User: Which surface of this Bacteroidota acetyltransferase does the 89-residue minibinder cover?

Target sequence: MLREGIDQWDQEYPNNIVLNQDIDEGQAYIYEEHGVVLAYMALNEKCDEEYNDLNWHTNIPFLVIHRLYVKPTAQGSGISSKMIRYAEQYAHEHKYQSIRFDAFSLNETANAVYLKKGYNLVGTVCFRKGVFNCYEKSI

Starting binder: SSARIVKILQIRADEPLTDERKRRLDELLERMAQALPDAPTFRVGGEEISIAEAALRLLRSGAPPAEVRDALARYFREYFGLPDGDADR

Folding the sequences together gives this model.
Amino acid sequence: MLREGIDQWDQEYPNNIVLNQDIDEGQAYIYEEHGVVLAYMALNEKCDEEYNDLNWHTNIPFLVIHRLYVKPTAQGSGISSKMIRYAEQYAHEHKYQSIRFDAFSLNETANAVYLKKGYNLVGTVCFRKGVFNCYEKSI
Amino acid sequence: SSARIVKILQIRADEPLTDERKRRLDELLERMAQALPDAPTFRVGGEEISIAEAALRLLRSGAPPAEVRDALARYFREYFGLPDGDADR
Repeated sequence: MLREGIDQWDQEYPNNIVLNQDIDEGQAYIYEEHGVVLAYMALNEKCDEEYNDLNWHTNIPFLVIHRLYVKPTAQGSGISSKMIRYAEQYAHEHKYQSIRFDAFSLNETANAVYLKKGYNLVGTVCFRKGVFNCYEKSI
Repeated sequence: SSARIVKILQIRADEPLTDERKRRLDELLERMAQALPDAPTFRVGGEEISIAEAALRLLRSGAPPAEVRDALARYFREYFGLPDGDADR
């Protein structure tokens, strides 16, 4: 019975390969209050090839924030700032030289927040959706 | 540390879960399954069950680790509406 429902579910809702990898490798992080999950991110040292052409100001090792997402009903409550602070403390404790990530250039609110938090705009990359701002902060 | 960030335990498809990893995962899934009312669900035999509850039942029944991992990944995808792969870029 349970497995039959799970099998039907798998046919209707295919697995996300990237999220499977995040969990396989122990890189997935959530913000949770009493079982309510309000945000997700992945932390690792992986970056797209497009990062190689940018003039980063720090050397390896660096930590990358991926897939930072805050549930819409929880946006504007400071949760993304808490996730980024956690990543910064993690990077410090694990001796990373910097944190890097990219954000969609048209997301004006998010980009303004990163600048206020001391992230430096290093350059841009172009993905399928358009131009993404690339940020770095020394740890 | 930042309040309330819970690292997702590593679930490798090719390794058995240790007792400690099972315990930590059970505690997390139990909290997620008890959380009201935003949890993604699916139907089993006419009953609507949260994805977190399904993952918890898989874990407690001794299902292969890959099935528990897949349920968790599905939970986050459905719960956050995350696109597959890098489709958001």

Advisor: It covers an exposed strand and the neighboring helices and loops. The binder's first strand pairs with the target's Ala28 to Glu32, its third helix lies across the target's Leu19, Ile23 and Tyr40, and its tail reaches the target's Arg128 and Lys129. All structures and binding outcomes here are computed predictions, not measurements.

User: Taking the start as the incumbent, the design to beat, what does Y79L do?

Advisor: This mutant is predicted to bind better and becomes the incumbent. In the third helix, tyrosine touches the target's Val37 and Lys71 and hydrogen-bonds to the Val37 backbone. Leucine keeps only the packing against Val37, which suggests that a compact nonpolar side chain is enough here.

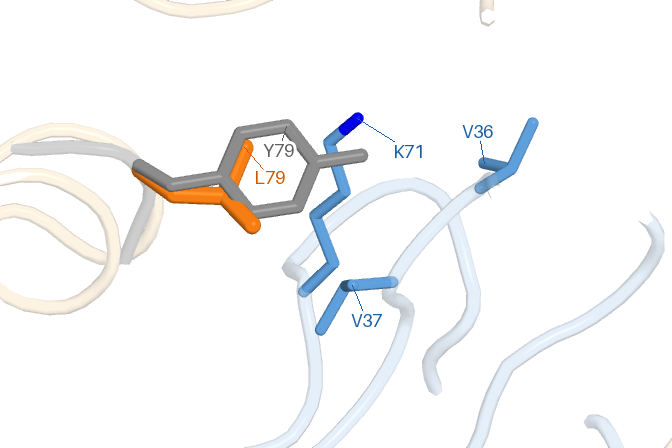
Y79L, with the old side chain gray, the new one orange and the target's Val36, Val37 and Lys71 blue. In every panel, a dashed line is a polar contact in that particular model; the description keeps to bonds found in a majority of the models.

User: What about F42T, in the second strand?

Advisor: Predicted binding is about the same, so the incumbent stays. Phenylalanine rests against the target's Gly5, Ile6 and Trp9, while threonine makes no lasting contact. The ring apparently contributes little despite sitting at the interface.

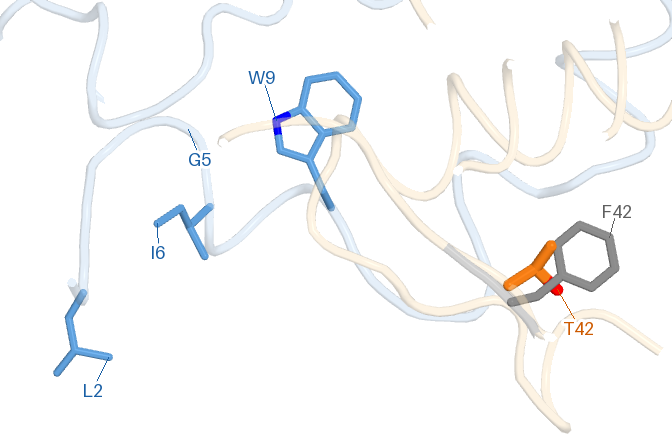
F42T beside the target's Gly5, Ile6 and Trp9.

User: And F76R, in the third helix?

Advisor: It is predicted to bind far worse and is dropped. Phenylalanine sits against the target's Ile23, Ile30 and Tyr40. With arginine the binder has no reliable placement, so its contacts cannot be read, but burying a charge in that hydrophobic patch is probably costly.

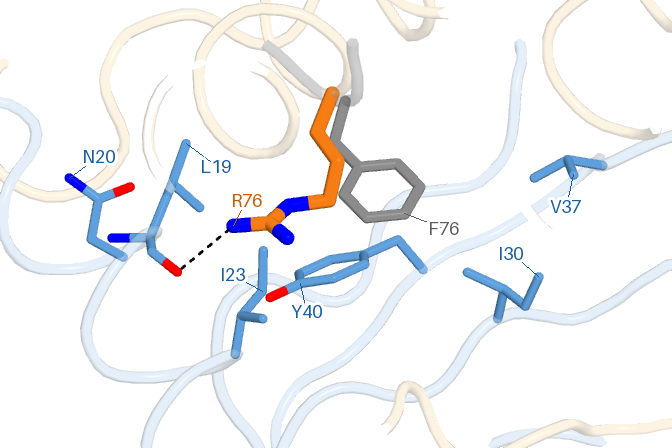
F76R with the target's Ile23, Ile30 and Tyr40.

User: How do F42T, L58F and D70N fare together?

Advisor: They are predicted to stabilize the complex, and all three carry forward. Thr42 only grazes the target's Trp9. In the second helix, Phe58 lacks leucine's steady contact with the target's Ile6, and in the third, Asn70 brushes the target's Asn20, where aspartate makes a hydrogen bond. These thinner contacts do not explain the gain, and no single change can take the credit.

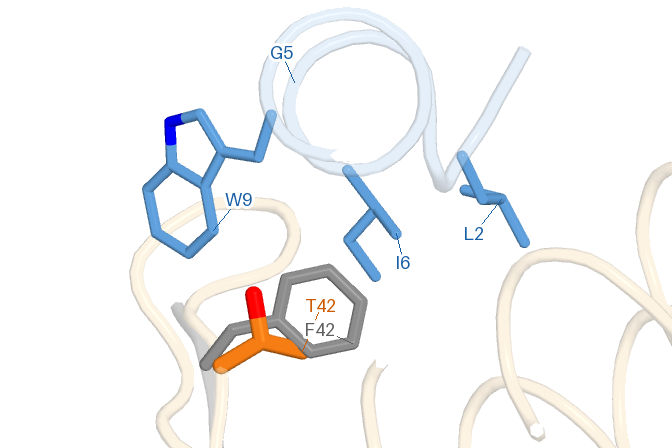
F42T near the target's Leu2, Gly5, Ile6 and Trp9.

User: What happens with A13L, in the loop after the first strand?

Advisor: The mutant is predicted to bind about as well and is not kept. Alanine's backbone hydrogen bond to the target's Asp24 gives way to leucine packing against the target's Ile23. The binder shifts and its Ile11 loses a backbone bond to that same Ile23, so gains and losses may cancel.

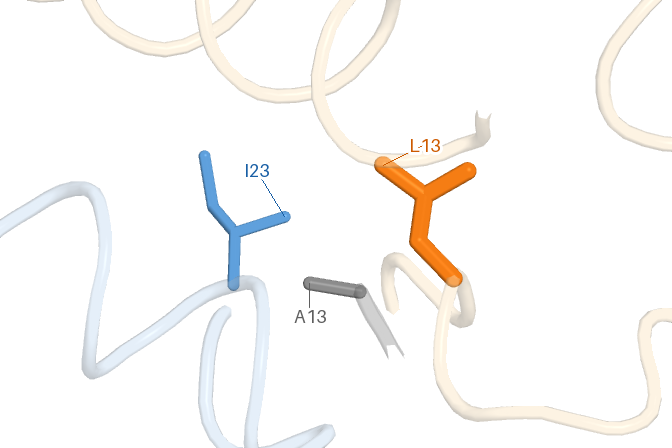
A13L by the target's Ile23, with the old binder laid onto the new pose.

User: What does A87Y do in the tail?

Advisor: It leaves predicted binding essentially unchanged, and the incumbent stands. Alanine's backbone hydrogen-bonds to the target's Arg128, whereas tyrosine only skims that residue. The larger side chain seems to find nothing to fill.

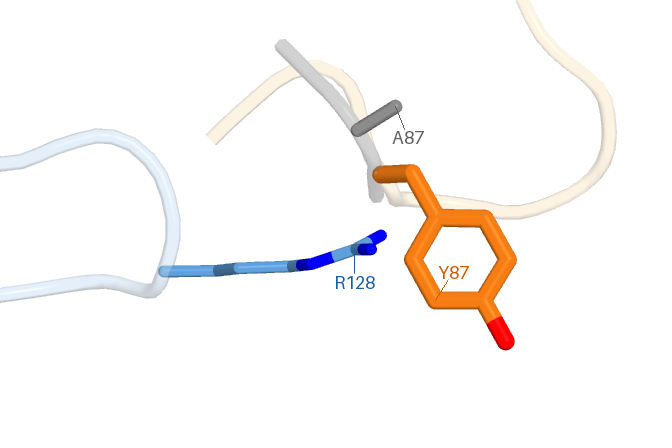
A87Y beside the target's Arg128.

User: And R77A, in the third helix?

Advisor: This mutant is predicted to bind more tightly and takes over as incumbent. Arginine touches and hydrogen-bonds to the target's Asn16, and alanine keeps the contact without the bond. Elsewhere, the binder's Phe58, Arg69 and Phe76 gain packing against the target's Ile6, Asp24 and Val37, respectively. A smaller residue may let the helix settle more snugly.

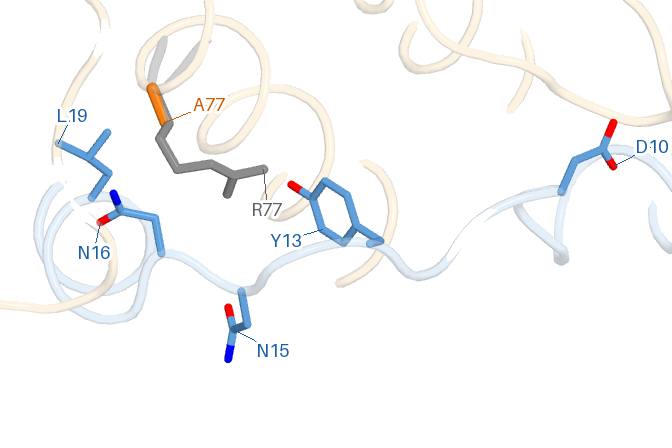
R77A with the target's Tyr13, Asn15, Asn16 and Leu19.

User: What comes of combining A3N, I11H and T42R?

Advisor: The combination is predicted to destabilize the complex greatly and is discarded. Near the binder's amino terminus, Asn3 loses alanine's contacts with the target's Tyr31 and Glu33. In the loop after the first strand, His11 gives up isoleucine's packing and backbone bond with the target's Ile23. Arg42 reaches the target's Tyr13 as well as Trp9. The lost loop contacts are a plausible cause, though no change is isolated.

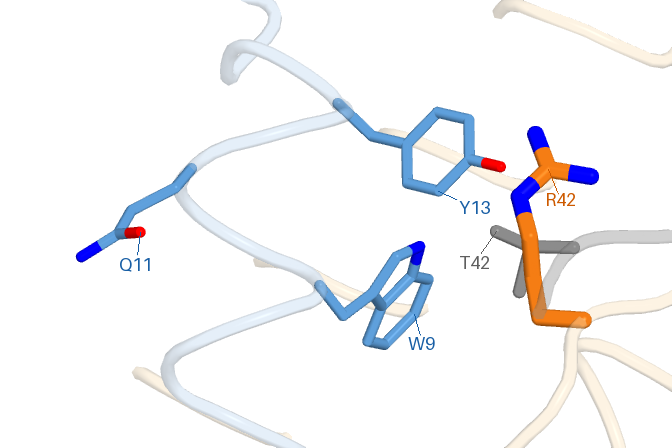
T42R near the target's Trp9, Gln11 and Tyr13.

User: How about R31Q, in the first helix?

Advisor: Binding is predicted to stay level, so Arg31 remains. Glutamine forfeits the salt bridge to the target's Glu32 and only brushes its His34 and Gly35. That charge pair appears dispensable, as salt bridges exposed to water often are.

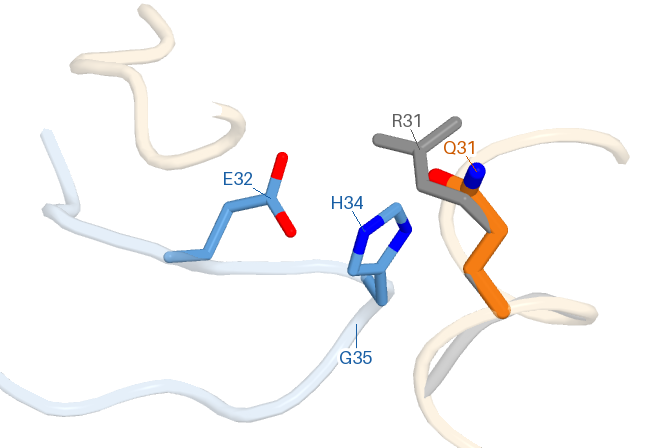
R31Q beside the target's Glu32, His34 and Gly35.

User: What do R43E, F58L and R74Q do together?

Advisor: The mutant is predicted to bind much like the incumbent, which stays. Position 43, in the second strand, hardly meets the target's Trp9 with either charge, and either residue at 58 contacts the target's Ile6. In the third helix, Gln74 keeps arginine's contact with the target's Tyr13 and adds a hydrogen bond to the backbone of neighboring Pro14, with no net benefit for the set.

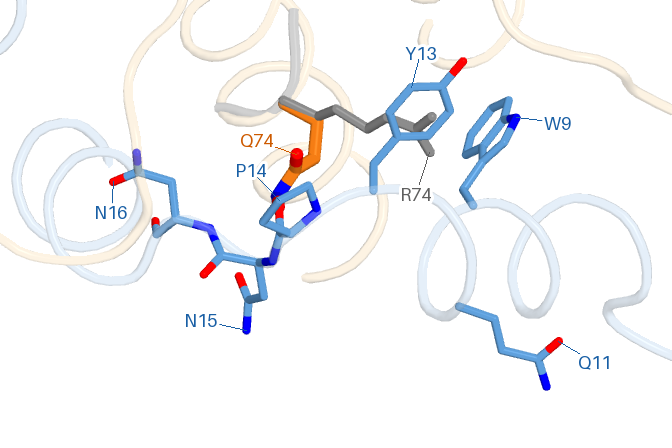
R74Q with the target's Trp9, Tyr13 and Pro14.

User: And A71W, F76V and R89T?

Advisor: This mutant is predicted to bind more weakly and is set aside. In the third helix, Trp71 loses alanine's contact with the target's Trp9. Val76 keeps the target's Tyr40 and picks up Leu19, but leaves Ile23, Ile30 and Val37. At the tail's end, Thr89 loses arginine's salt bridges to the target's Asp48 and Asp102 and its packing against Phe127 and Phe132. The binder also shifts, and any of these losses could contribute.

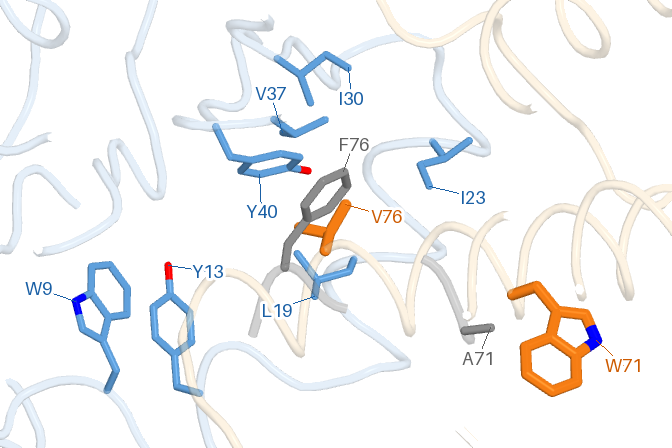
F76V and A71W among the target's Trp9, Leu19, Ile23, Ile30 and Tyr40.

User: What about I11L and T42K with D88E in the tail?

Advisor: Together they are predicted to bind worse, so none is kept. Leu11 preserves isoleucine's contacts with the target's Ile23. Lys42 adds packing against the target's Tyr13 and a salt bridge to its Glu12, while Glu88 trades a hydrogen bond with the target's Tyr69 for a salt bridge to its Lys129. The contacts look favorable and do not account for the decline.

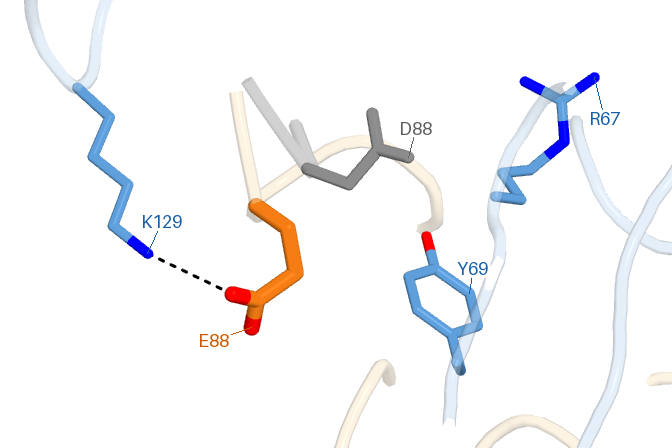
D88E near the target's Arg67, Tyr69 and Lys129.

User: How does the mutant with M32F, R69Q and R74Q compare?

Advisor: It is predicted to bind about equally, leaving the incumbent in place. In the first helix, Phe32 adds the target's Ile30 to methionine's contacts with Gly35 and Val37. In the third, Gln69 replaces a salt bridge to the target's Asp24 with a hydrogen bond and loses the bond to its Asn20. Gln74 moves from the target's Tyr13 to its Trp9 and Asn16. These exchanges may offset one another.

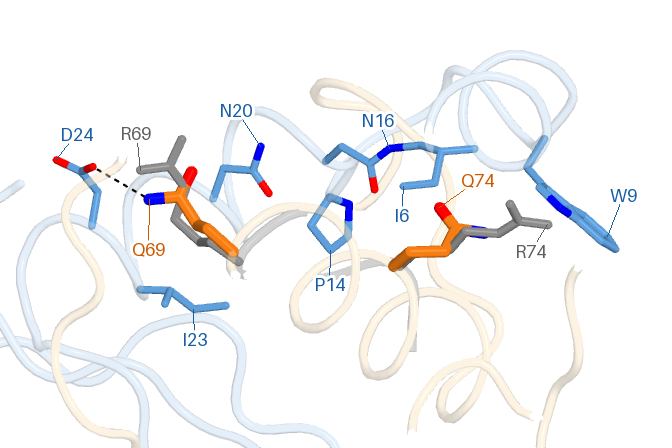
R69Q and R74Q with the target's Trp9, Asn16, Asn20 and Asp24.

User: What does A73L do in the third helix?

Advisor: It is predicted to bind far more weakly, and Ala73 stays. Alanine lies against the target's Leu19 and Asn20, whereas leucine meets Asn16 and Leu19. The binder shifts, and its Lys7 and Ile8 lose packing against the target's Gly26 and Ile23. There is probably too little room here, so the extra bulk disturbs even distant contacts.

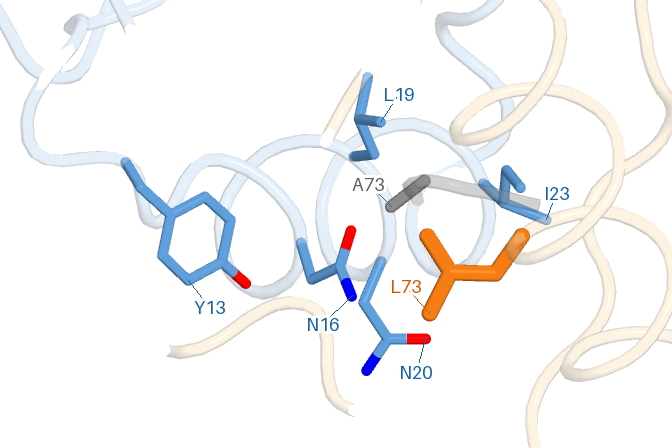
A73L beside the target's Asn16, Leu19 and Asn20.

User: And F80M, at the end of that helix?

Advisor: No real difference in binding is predicted, and the incumbent holds. Phenylalanine spans the target's Val37 to Tyr40 and Tyr69 to Lys71, while methionine keeps only Tyr40 and Tyr69. New backbone hydrogen bonds from the binder's Leu79 and Leu82 to the target's Tyr69 and Asn16 may compensate.

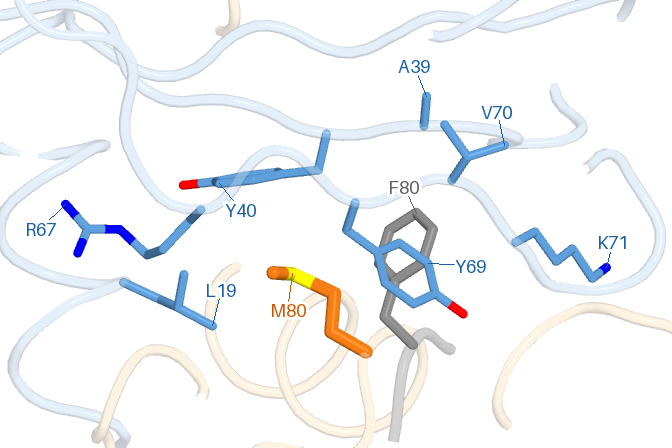
F80M with the target's Ala39, Tyr40, Tyr69 and Lys71.

User: How does Q10R fare, in the loop after the first strand?

Advisor: The complex is predicted to be about as stable, so the change is not adopted. Both residues lie along the target's Asp24, Glu25 and Gly26, but arginine lacks glutamine's hydrogen bond to the Asp24 backbone. Despite the nearby acids, it forms no salt bridge.

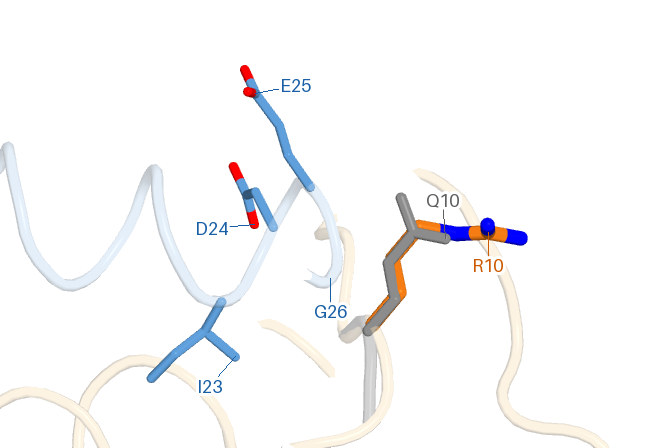
Q10R along the target's Asp24, Glu25 and Gly26.

User: What about N70S, in the third helix?

Advisor: The mutant is predicted to bind just about as tightly, and Asn70 stays. In the incumbent, asparagine hydrogen-bonds to the target's Asn20, and serine does likewise. Either small polar group seems to serve.

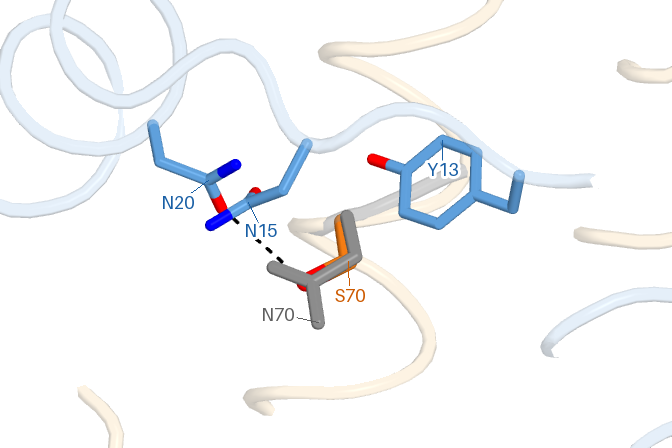
N70S near the target's Tyr13, Asn15 and Asn20.

User: And P83T, in the tail?

Advisor: Predicted binding holds steady, so proline is retained. Its backbone hydrogen-bonds to the target's Asn16, while threonine has no consistent contact with the target. That bond appears to matter little.

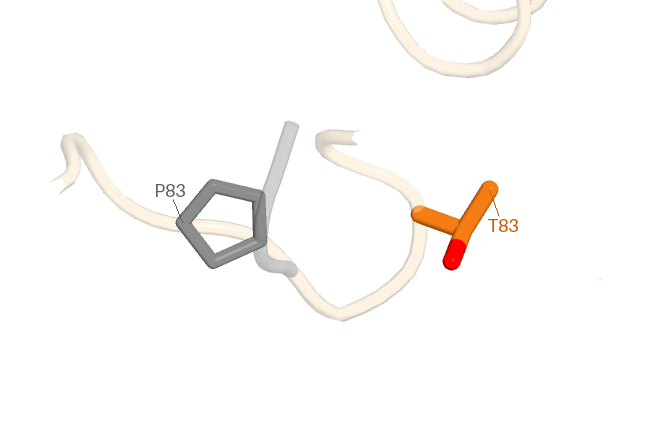
P83T, with the old binder laid onto the new pose and no target residue close enough to draw.

User: What does R74L do in the third helix?

Advisor: It is predicted to bind comparably and is not carried forward. Leucine keeps arginine's packing against the target's Tyr13 and also reaches its Trp9. Together with the glutamine mutants, this suggests that the position needs no positive charge.

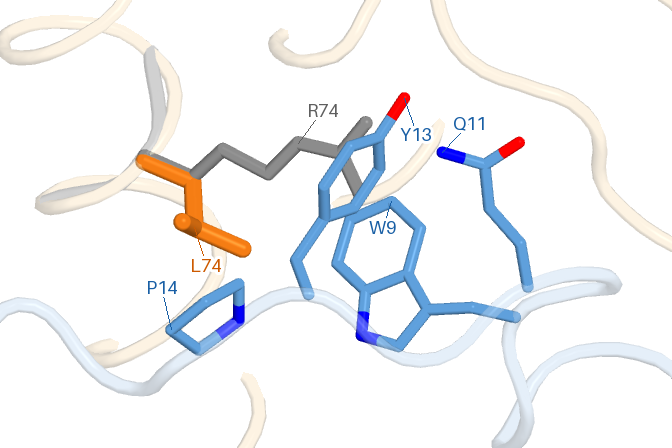
R74L beside the target's Trp9, Tyr13 and Pro14.

User: Which design ranks best overall?

Advisor: The incumbent carrying F42T, L58F, D70N, R77A and Y79L, which is predicted to bind far better than the start, with a confidently modelled interface.

Final binder: SSARIVKILQIRADEPLTDERKRRLDELLERMAQALPDAPTTRVGGEEISIAEAALRFLRSGAPPAEVRNALARYFAELFGLPDGDADR

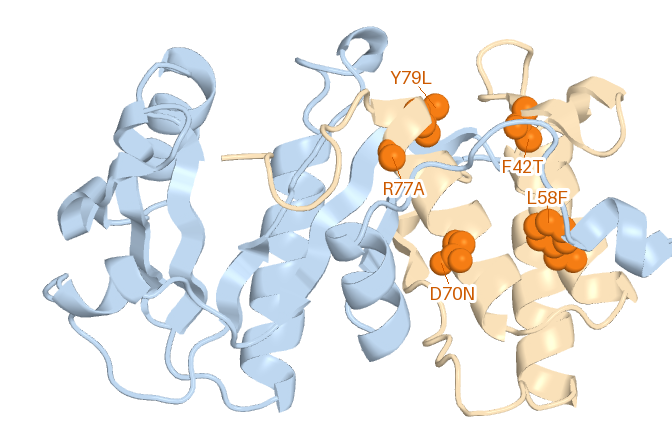
The whole final complex, with the target pale blue, the binder pale orange and side chains that differ from the start as orange spheres.

User: So what does this target want from a binder?

Advisor: The predictions favor a strand paired with the target's Ala28 to Glu32, a loop holding the binder's Ile11 against the target's Ile23, and a closely fitting third helix. On that helix, they favor a large hydrophobic ring at 76 for the target's Ile23, Ile30, Val37 and Tyr40, alanine at 73 and 77 facing the target's Asn16 to Asn20, and leucine at 79 against its Val37. Binder position 80 accepts phenylalanine or methionine, 70 accepts asparagine or serine, and 10, 31, 74, 83 and 87 tolerate the replacements tried.

The clearest things to avoid are a charge like arginine's at 76 and bulk at 73. Keeping the binder's Ala3, Ile11, Ala71 and Arg89, and avoiding long basic residues at 42, also agrees with the predictions, though that evidence comes only from combined changes. Close fit along the helix appears to count for more than extra hydrogen bonds or salt bridges.